User: What is the starting design, and how does it sit on its target?

Reply: It is a 114-residue nanobody directed at a GP-PDE domain-containing protein from Alistipes.

Target sequence: MEYIAFDYTTCKRIVNALPGAMVQYLNGDLAPAAVRQDGIGGIDYRFSAYSGNPGWVKEAHVNGMVTNVWTVDTVQDMMTCIAWGMDFITTNNPETLKELLTRTFVSAN

Starting nanobody: QVQLVESGGGLVQAGGSLRLSCAASGSISDASVMGWYRQAPGKQRELVAAITNTGLTYYADSVKGRFTLSRDNAKNTVYLQMNSLKPEDTAVYYCNVVSDEDYWGQGTQVTVSS

Numbering runs sequentially along each chain, without an antibody scheme. All structures and binding outcomes here are computed, and none is backed by experiment.

The nanobody lies against a mostly helical patch. Its V33 in CDR1 and T52, L56 and Y58 in CDR2 surround target M79. L56 also reaches target I82 and L100, Y58 and framework L47 meet target V75, and A31 rests on target W84. Framework Y37 hydrogen-bonds to target Q76.

User: Might the candidate L56M/S99D be expected to bind more poorly?

Reply: Yes, poorer binding is expected, so the starting design remains the incumbent, the best so far. CDR2's L56 lies against target M79, I82 and L100, while CDR3's S99 only grazes target P54. The candidate has no reliable pose, so neither the more flexible methionine nor the added charge can be singled out.

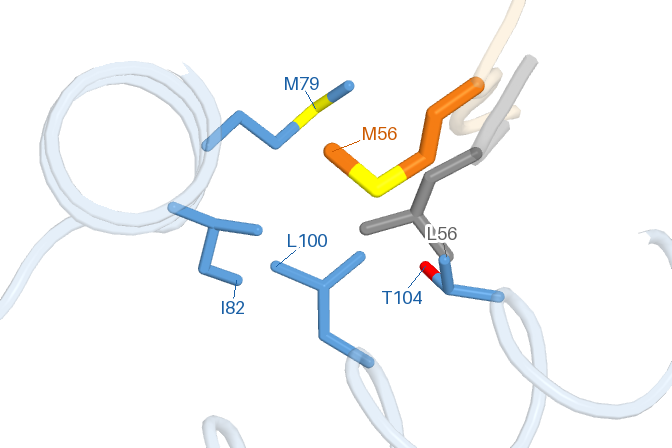
L56M beside target M79, I82 and L100, with the old side chain gray, the new one orange and target residues blue. Each close-up shows one of several predicted models, with close polar atoms joined by dashes; the text goes by what most predictions agree on, which may be fewer bonds.

User: Is V33P/N96S/D100N likely to hurt the interaction?

Reply: Yes, it likely does. V33 contacts target M79, while N96 and D100 in CDR3 brush target Q76 and P54. Proline might distort the backbone near CDR1, but the placement is again too uncertain to tell.

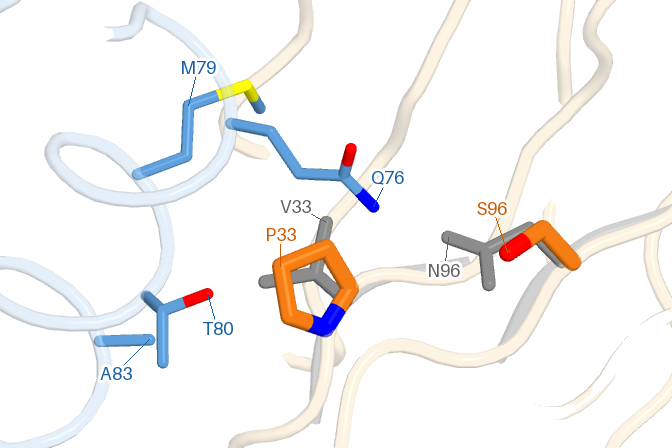
V33P and N96S with target Q76, M79, T80 and A83.

User: Does S32I/Y58W/V98Y push affinity up or down?

Reply: Sharply up, in the prediction, making this the incumbent. In CDR1, S32 hardly reaches target A83, whereas isoleucine nestles against target T80 and W84. W58 keeps the tyrosine's contacts and adds target L100. In CDR3, Y98 turns a glancing contact into packing on target Q76 and D77, with a hydrogen bond to D77.

Elsewhere, binder A50 meets target M79, N96 bonds to target Q76, and K64 forms a salt bridge with target E99. Larger side chains plausibly fill empty space, though the three replacements share the credit.

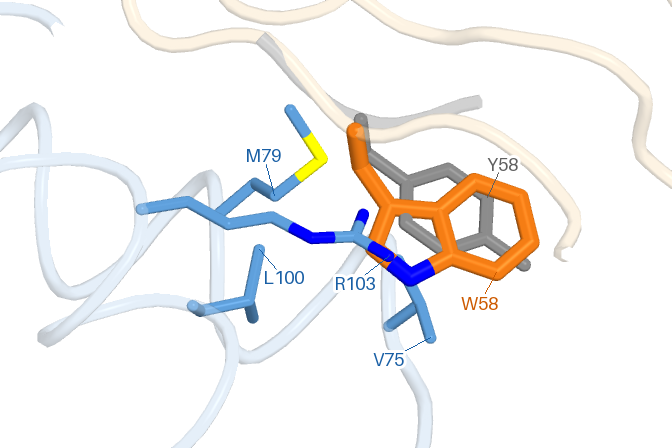
Y58W with target V75, M79, L100 and R103.

User: How does A50V/W58F fare against that incumbent?

Reply: It is predicted to fare much worse, with no dependable pose. Both CDR2 positions touch target M79 in the incumbent. Valine may crowd that spot, or phenylalanine may cover less of target V75, M79 and L100 than tryptophan does.

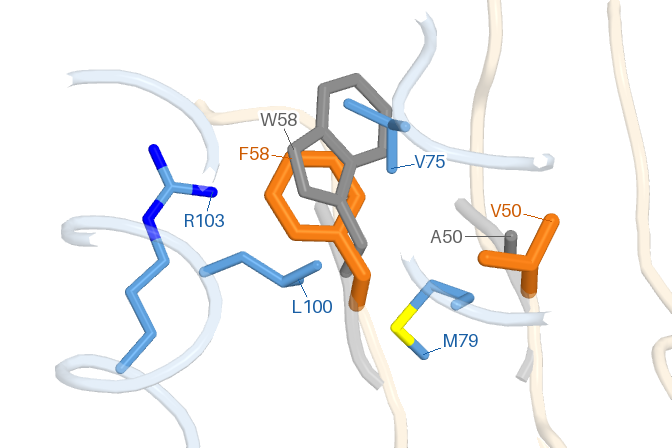
W58F and A50V with target V75, M79 and L100.

User: Does D100Y weaken or strengthen binding?

Reply: It strengthens predicted binding and is carried forward. The CDR3 aspartate merely skims target S51, while tyrosine lies against target S51, P54 and W84 and hydrogen-bonds to W84. A ring with a polar tip seems to suit this partly nonpolar surface.

Binder Y98 shifts onto target T80, giving up its Q76 packing and D77 bond, and binder D102 replaces N96 in bonding to target Q76.

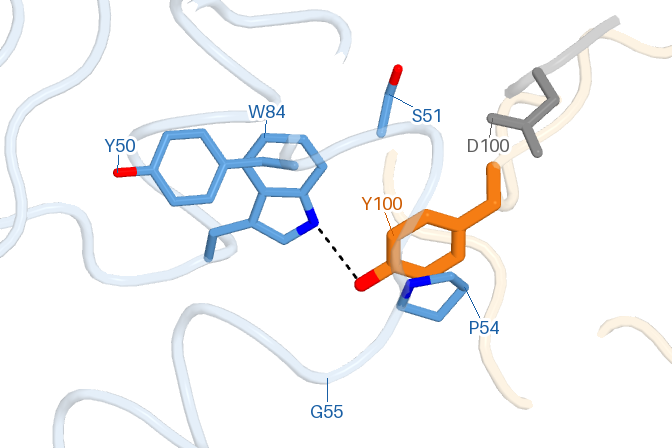
D100Y with target S51, P54 and W84.

User: Is binding impaired by T57I/Y98G?

Reply: Yes, severely, by the prediction. In CDR2, isoleucine gains contact with target V106 where threonine touches the target only lightly. But glycine at 98 loses target T80, binder I32 leaves target W84, and Y100 loses its S51 packing and W84 bond. The Y98 ring may support its neighbors.

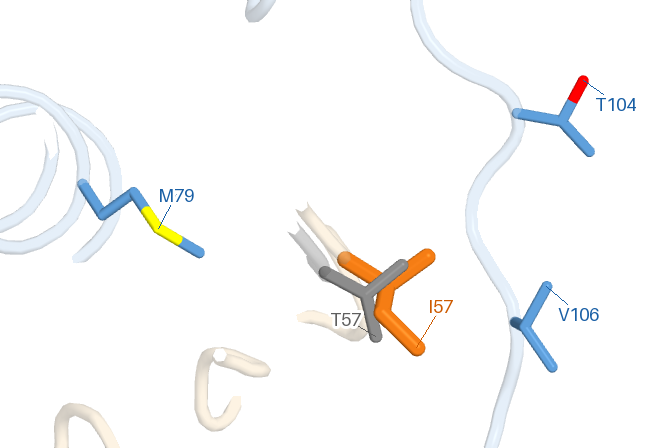
T57I with target M79, T104 and V106.

User: Should Y98I/Y100F/D102L bind more poorly?

Reply: Yes, far poorer binding is expected. I98 rests on target Q76 instead of T80, F100 retains only target P54, and L102 loses the bond to Q76. Binder Y37 gains packing on Q76, but trading three hydrogen-bonding side chains for purely hydrophobic ones appears costly.

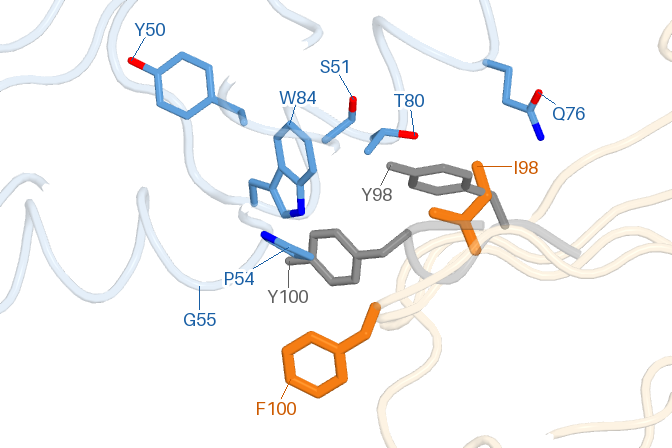
Y100F and Y98I with target S51, P54, Q76, T80 and W84.

User: Is E101G/D102N likely to hurt?

Reply: No, it should help, and it becomes the incumbent. CDR3's E101 has no lasting contact, and glycine only grazes target S51. N102 keeps the bond to target Q76, and binder N96 regains its own. Y98 now bonds to target S51 and packs against T80 and W84. Shedding two negative charges near target D77, or freeing the loop, may explain the gain.

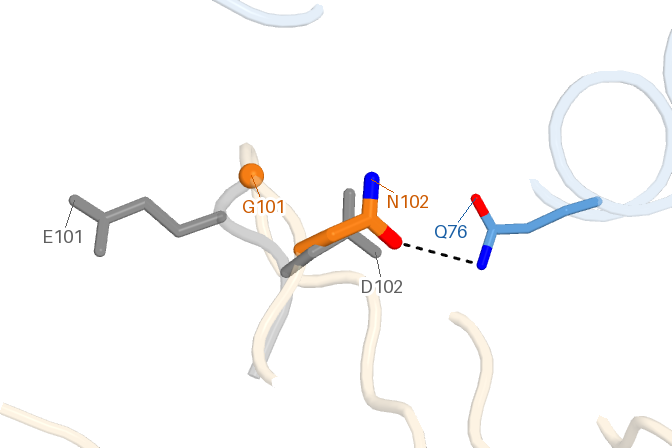
D102N and E101G with target Q76.

User: Which way does T57W/N96S/Y98M move affinity?

Reply: Steeply down, as modelled. W57 keeps the backbone hydrogen bond this position makes to target R103 and adds packing there. However, the shorter S96 loses the bond to target Q76, M98 holds only target T80, and binder Y100 comes off target W84. The CDR3 losses probably outweigh the added contact.

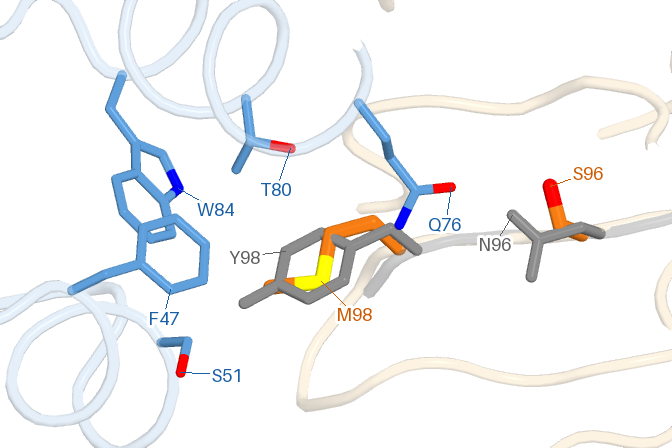
Y98M and N96S with target S51, Q76, T80 and W84.

User: How does Y100I compare with the incumbent?

Reply: Its predicted binding is much worse. Isoleucine keeps target P54 but loses S51 and W84, hydrogen bond included, and binder Y98 loses its bond to S51. This lone replacement suggests that hydrophobicity cannot substitute for tyrosine's reach and hydroxyl.

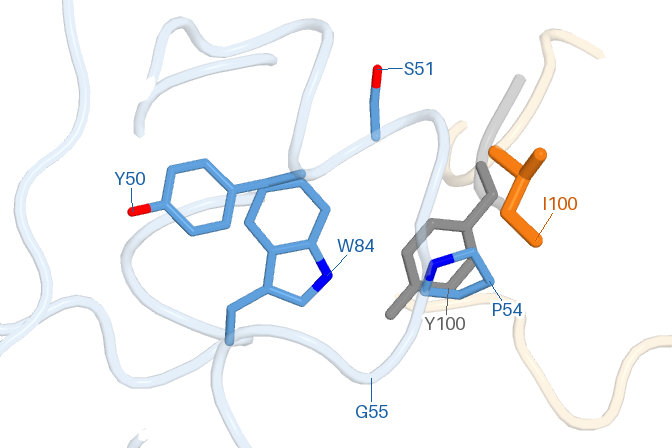
Y100I with target S51, P54 and W84.

User: Does I32S/W58Y strengthen or weaken binding?

Reply: It greatly weakens computed binding. Both positions revert to their starting residues. Serine gives up target T80 and W84, although binder A31 moves onto target A83 and W84, and Y98 loses its S51 bond. Y58 touches the same residues as tryptophan, so the contacts point more toward position 32, without isolating it.

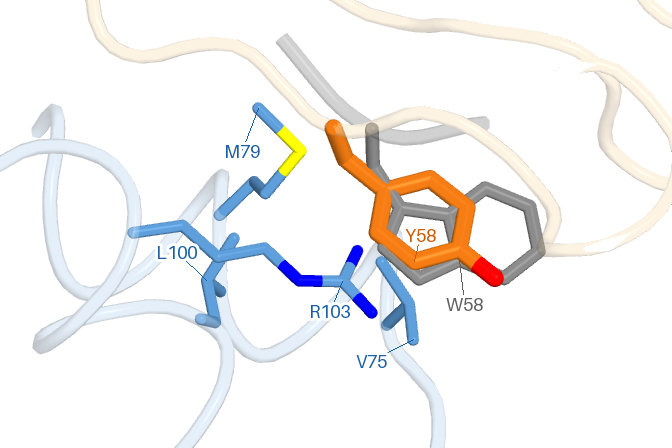
W58Y with target V75, M79 and L100.

User: Does V33L/Y100F impair binding?

Reply: Yes, a large loss is predicted. V33 sits on target M79 and T80, whereas leucine meets Q76 and M79. F100, lacking the hydroxyl, scarcely reaches even target P54. Binder N96 and N102 lose their bonds to Q76, and Y98 its bond to S51. Either replacement could be unsettling CDR3.

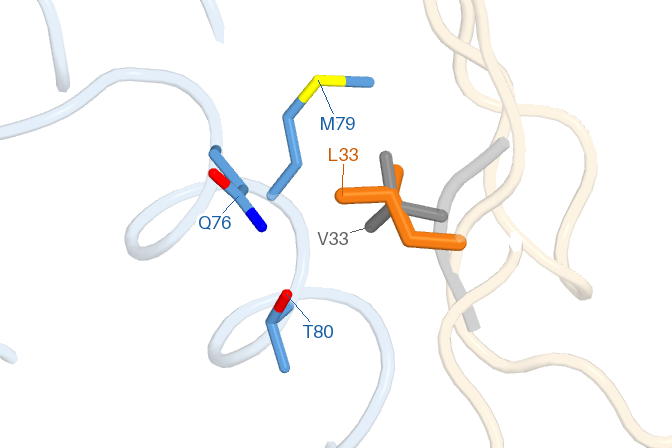
V33L with target Q76, M79 and T80.

User: Might V33Y/W58Y bind less well?

Reply: Yes, it should bind far less well. Y33 also trades target T80 for Q76, while Y58 keeps the tryptophan's partners. Binder Y100 leaves target S51 and P54, and Y98 switches its bond to the S51 backbone. Bulk at 33 may displace CDR3, though the smaller ring at 58 could contribute.

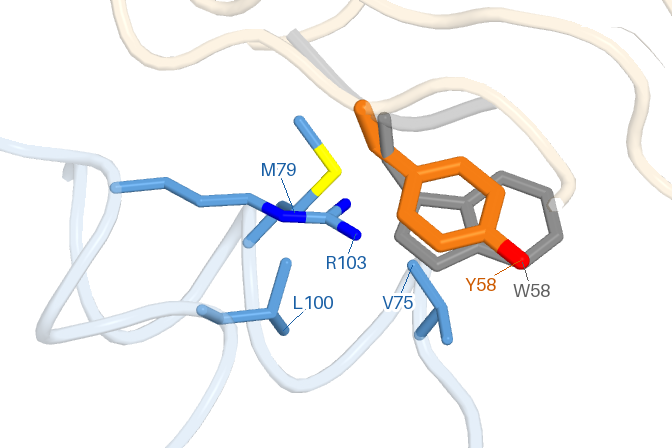
W58Y with target V75, M79, L100 and R103.

User: Would G55N/Y98R hurt the interaction?

Reply: Yes, it likely hurts badly. CDR2 position 55 makes no stable contact either way. Arginine packs against target F47, Q76 and T80, bonds to the latter two and forms a salt bridge with D77. Yet both it and binder Y100 end up off target S51 and W84, which seem to matter more than the new contacts.

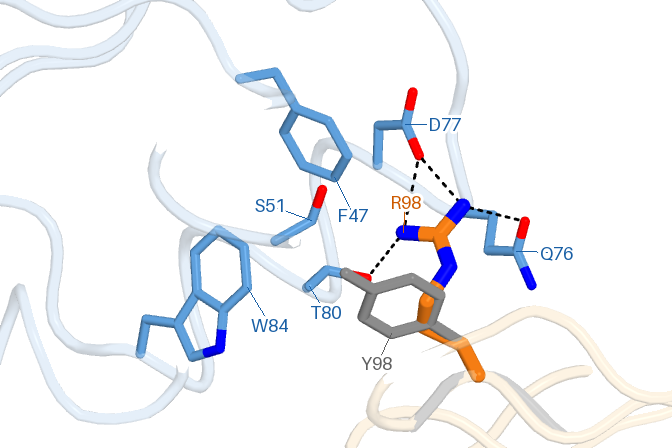
Y98R with target F47, S51, Q76, D77, T80 and W84.

User: Does I32S/V33L/Y98V raise or lower affinity?

Reply: It lowers predicted affinity greatly. All three positions lose their packing on target T80, and 32, 98 and the unchanged Y100 all lose target W84. Binder A31 moves onto W84, but its methyl group is probably a poor substitute.

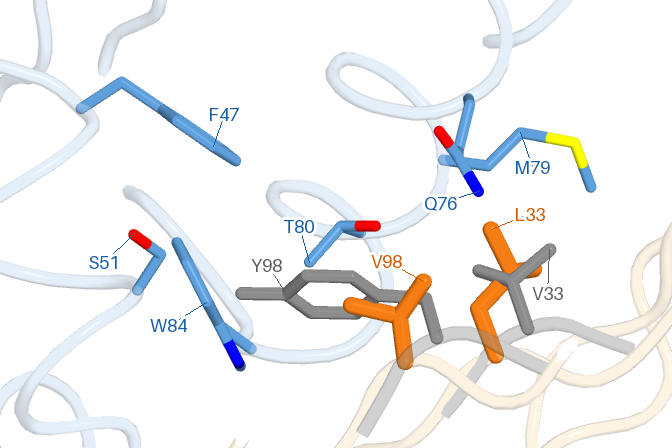
V33L and Y98V with target Q76, M79, T80 and W84.

User: How does T54V fare?

Reply: About equally in the prediction, so the incumbent stays. The CDR2 threonine brushes target F105, while the similarly sized valine rests on target A83. That small nonpolar contact brings no clear benefit.

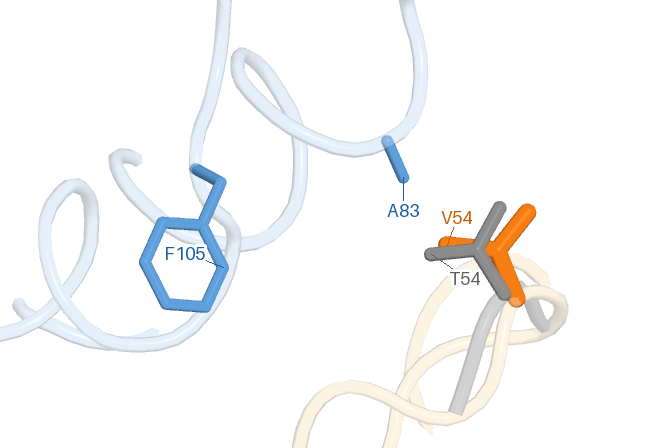
T54V with target A83 and F105.

User: Which design is best overall?

Reply: The one carrying S32I/Y58W/V98Y/D100Y/E101G/D102N. Its modelled interface is confident, and its predicted binding is far better than the starting design's.

Final nanobody: QVQLVESGGGLVQAGGSLRLSCAASGSISDAIVMGWYRQAPGKQRELVAAITNTGLTWYADSVKGRFTLSRDNAKNTVYLQMNSLKPEDTAVYYCNVYSYGNYWGQGTQVTVSS

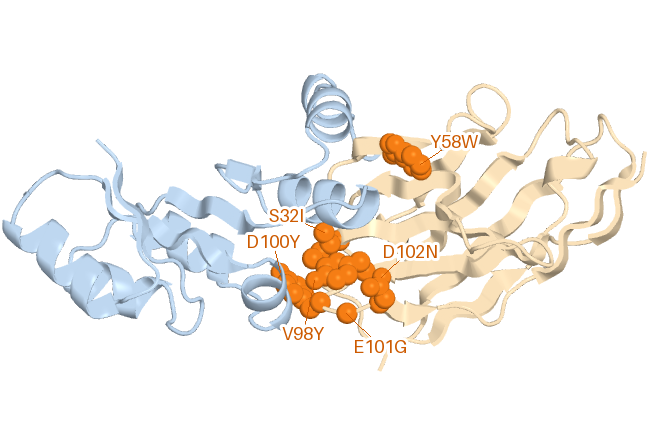
The whole final complex, with the target pale blue, the nanobody pale orange and side chains that differ from the start as orange spheres.

User: What does this target want from a binder?

Reply: The predictions favor nonpolar cover around target V75, M79, I82 and L100, supplied by binder V33, L47, A50, L56 and W58, with I32 against target T80 and W84. They favor tyrosines at 98 and 100, whose rings and hydroxyls engage target S51, P54, T80 and W84. Neutral amides at 96 and 102 bond to target Q76, while binder K64 pairs with target E99.

They disfavor replacing either tyrosine, enlarging 33, or shrinking 32 or 58, although most of that evidence comes from combined replacements. Above all, avoid gaining contacts elsewhere at the expense of CDR3's hold on target S51 and W84.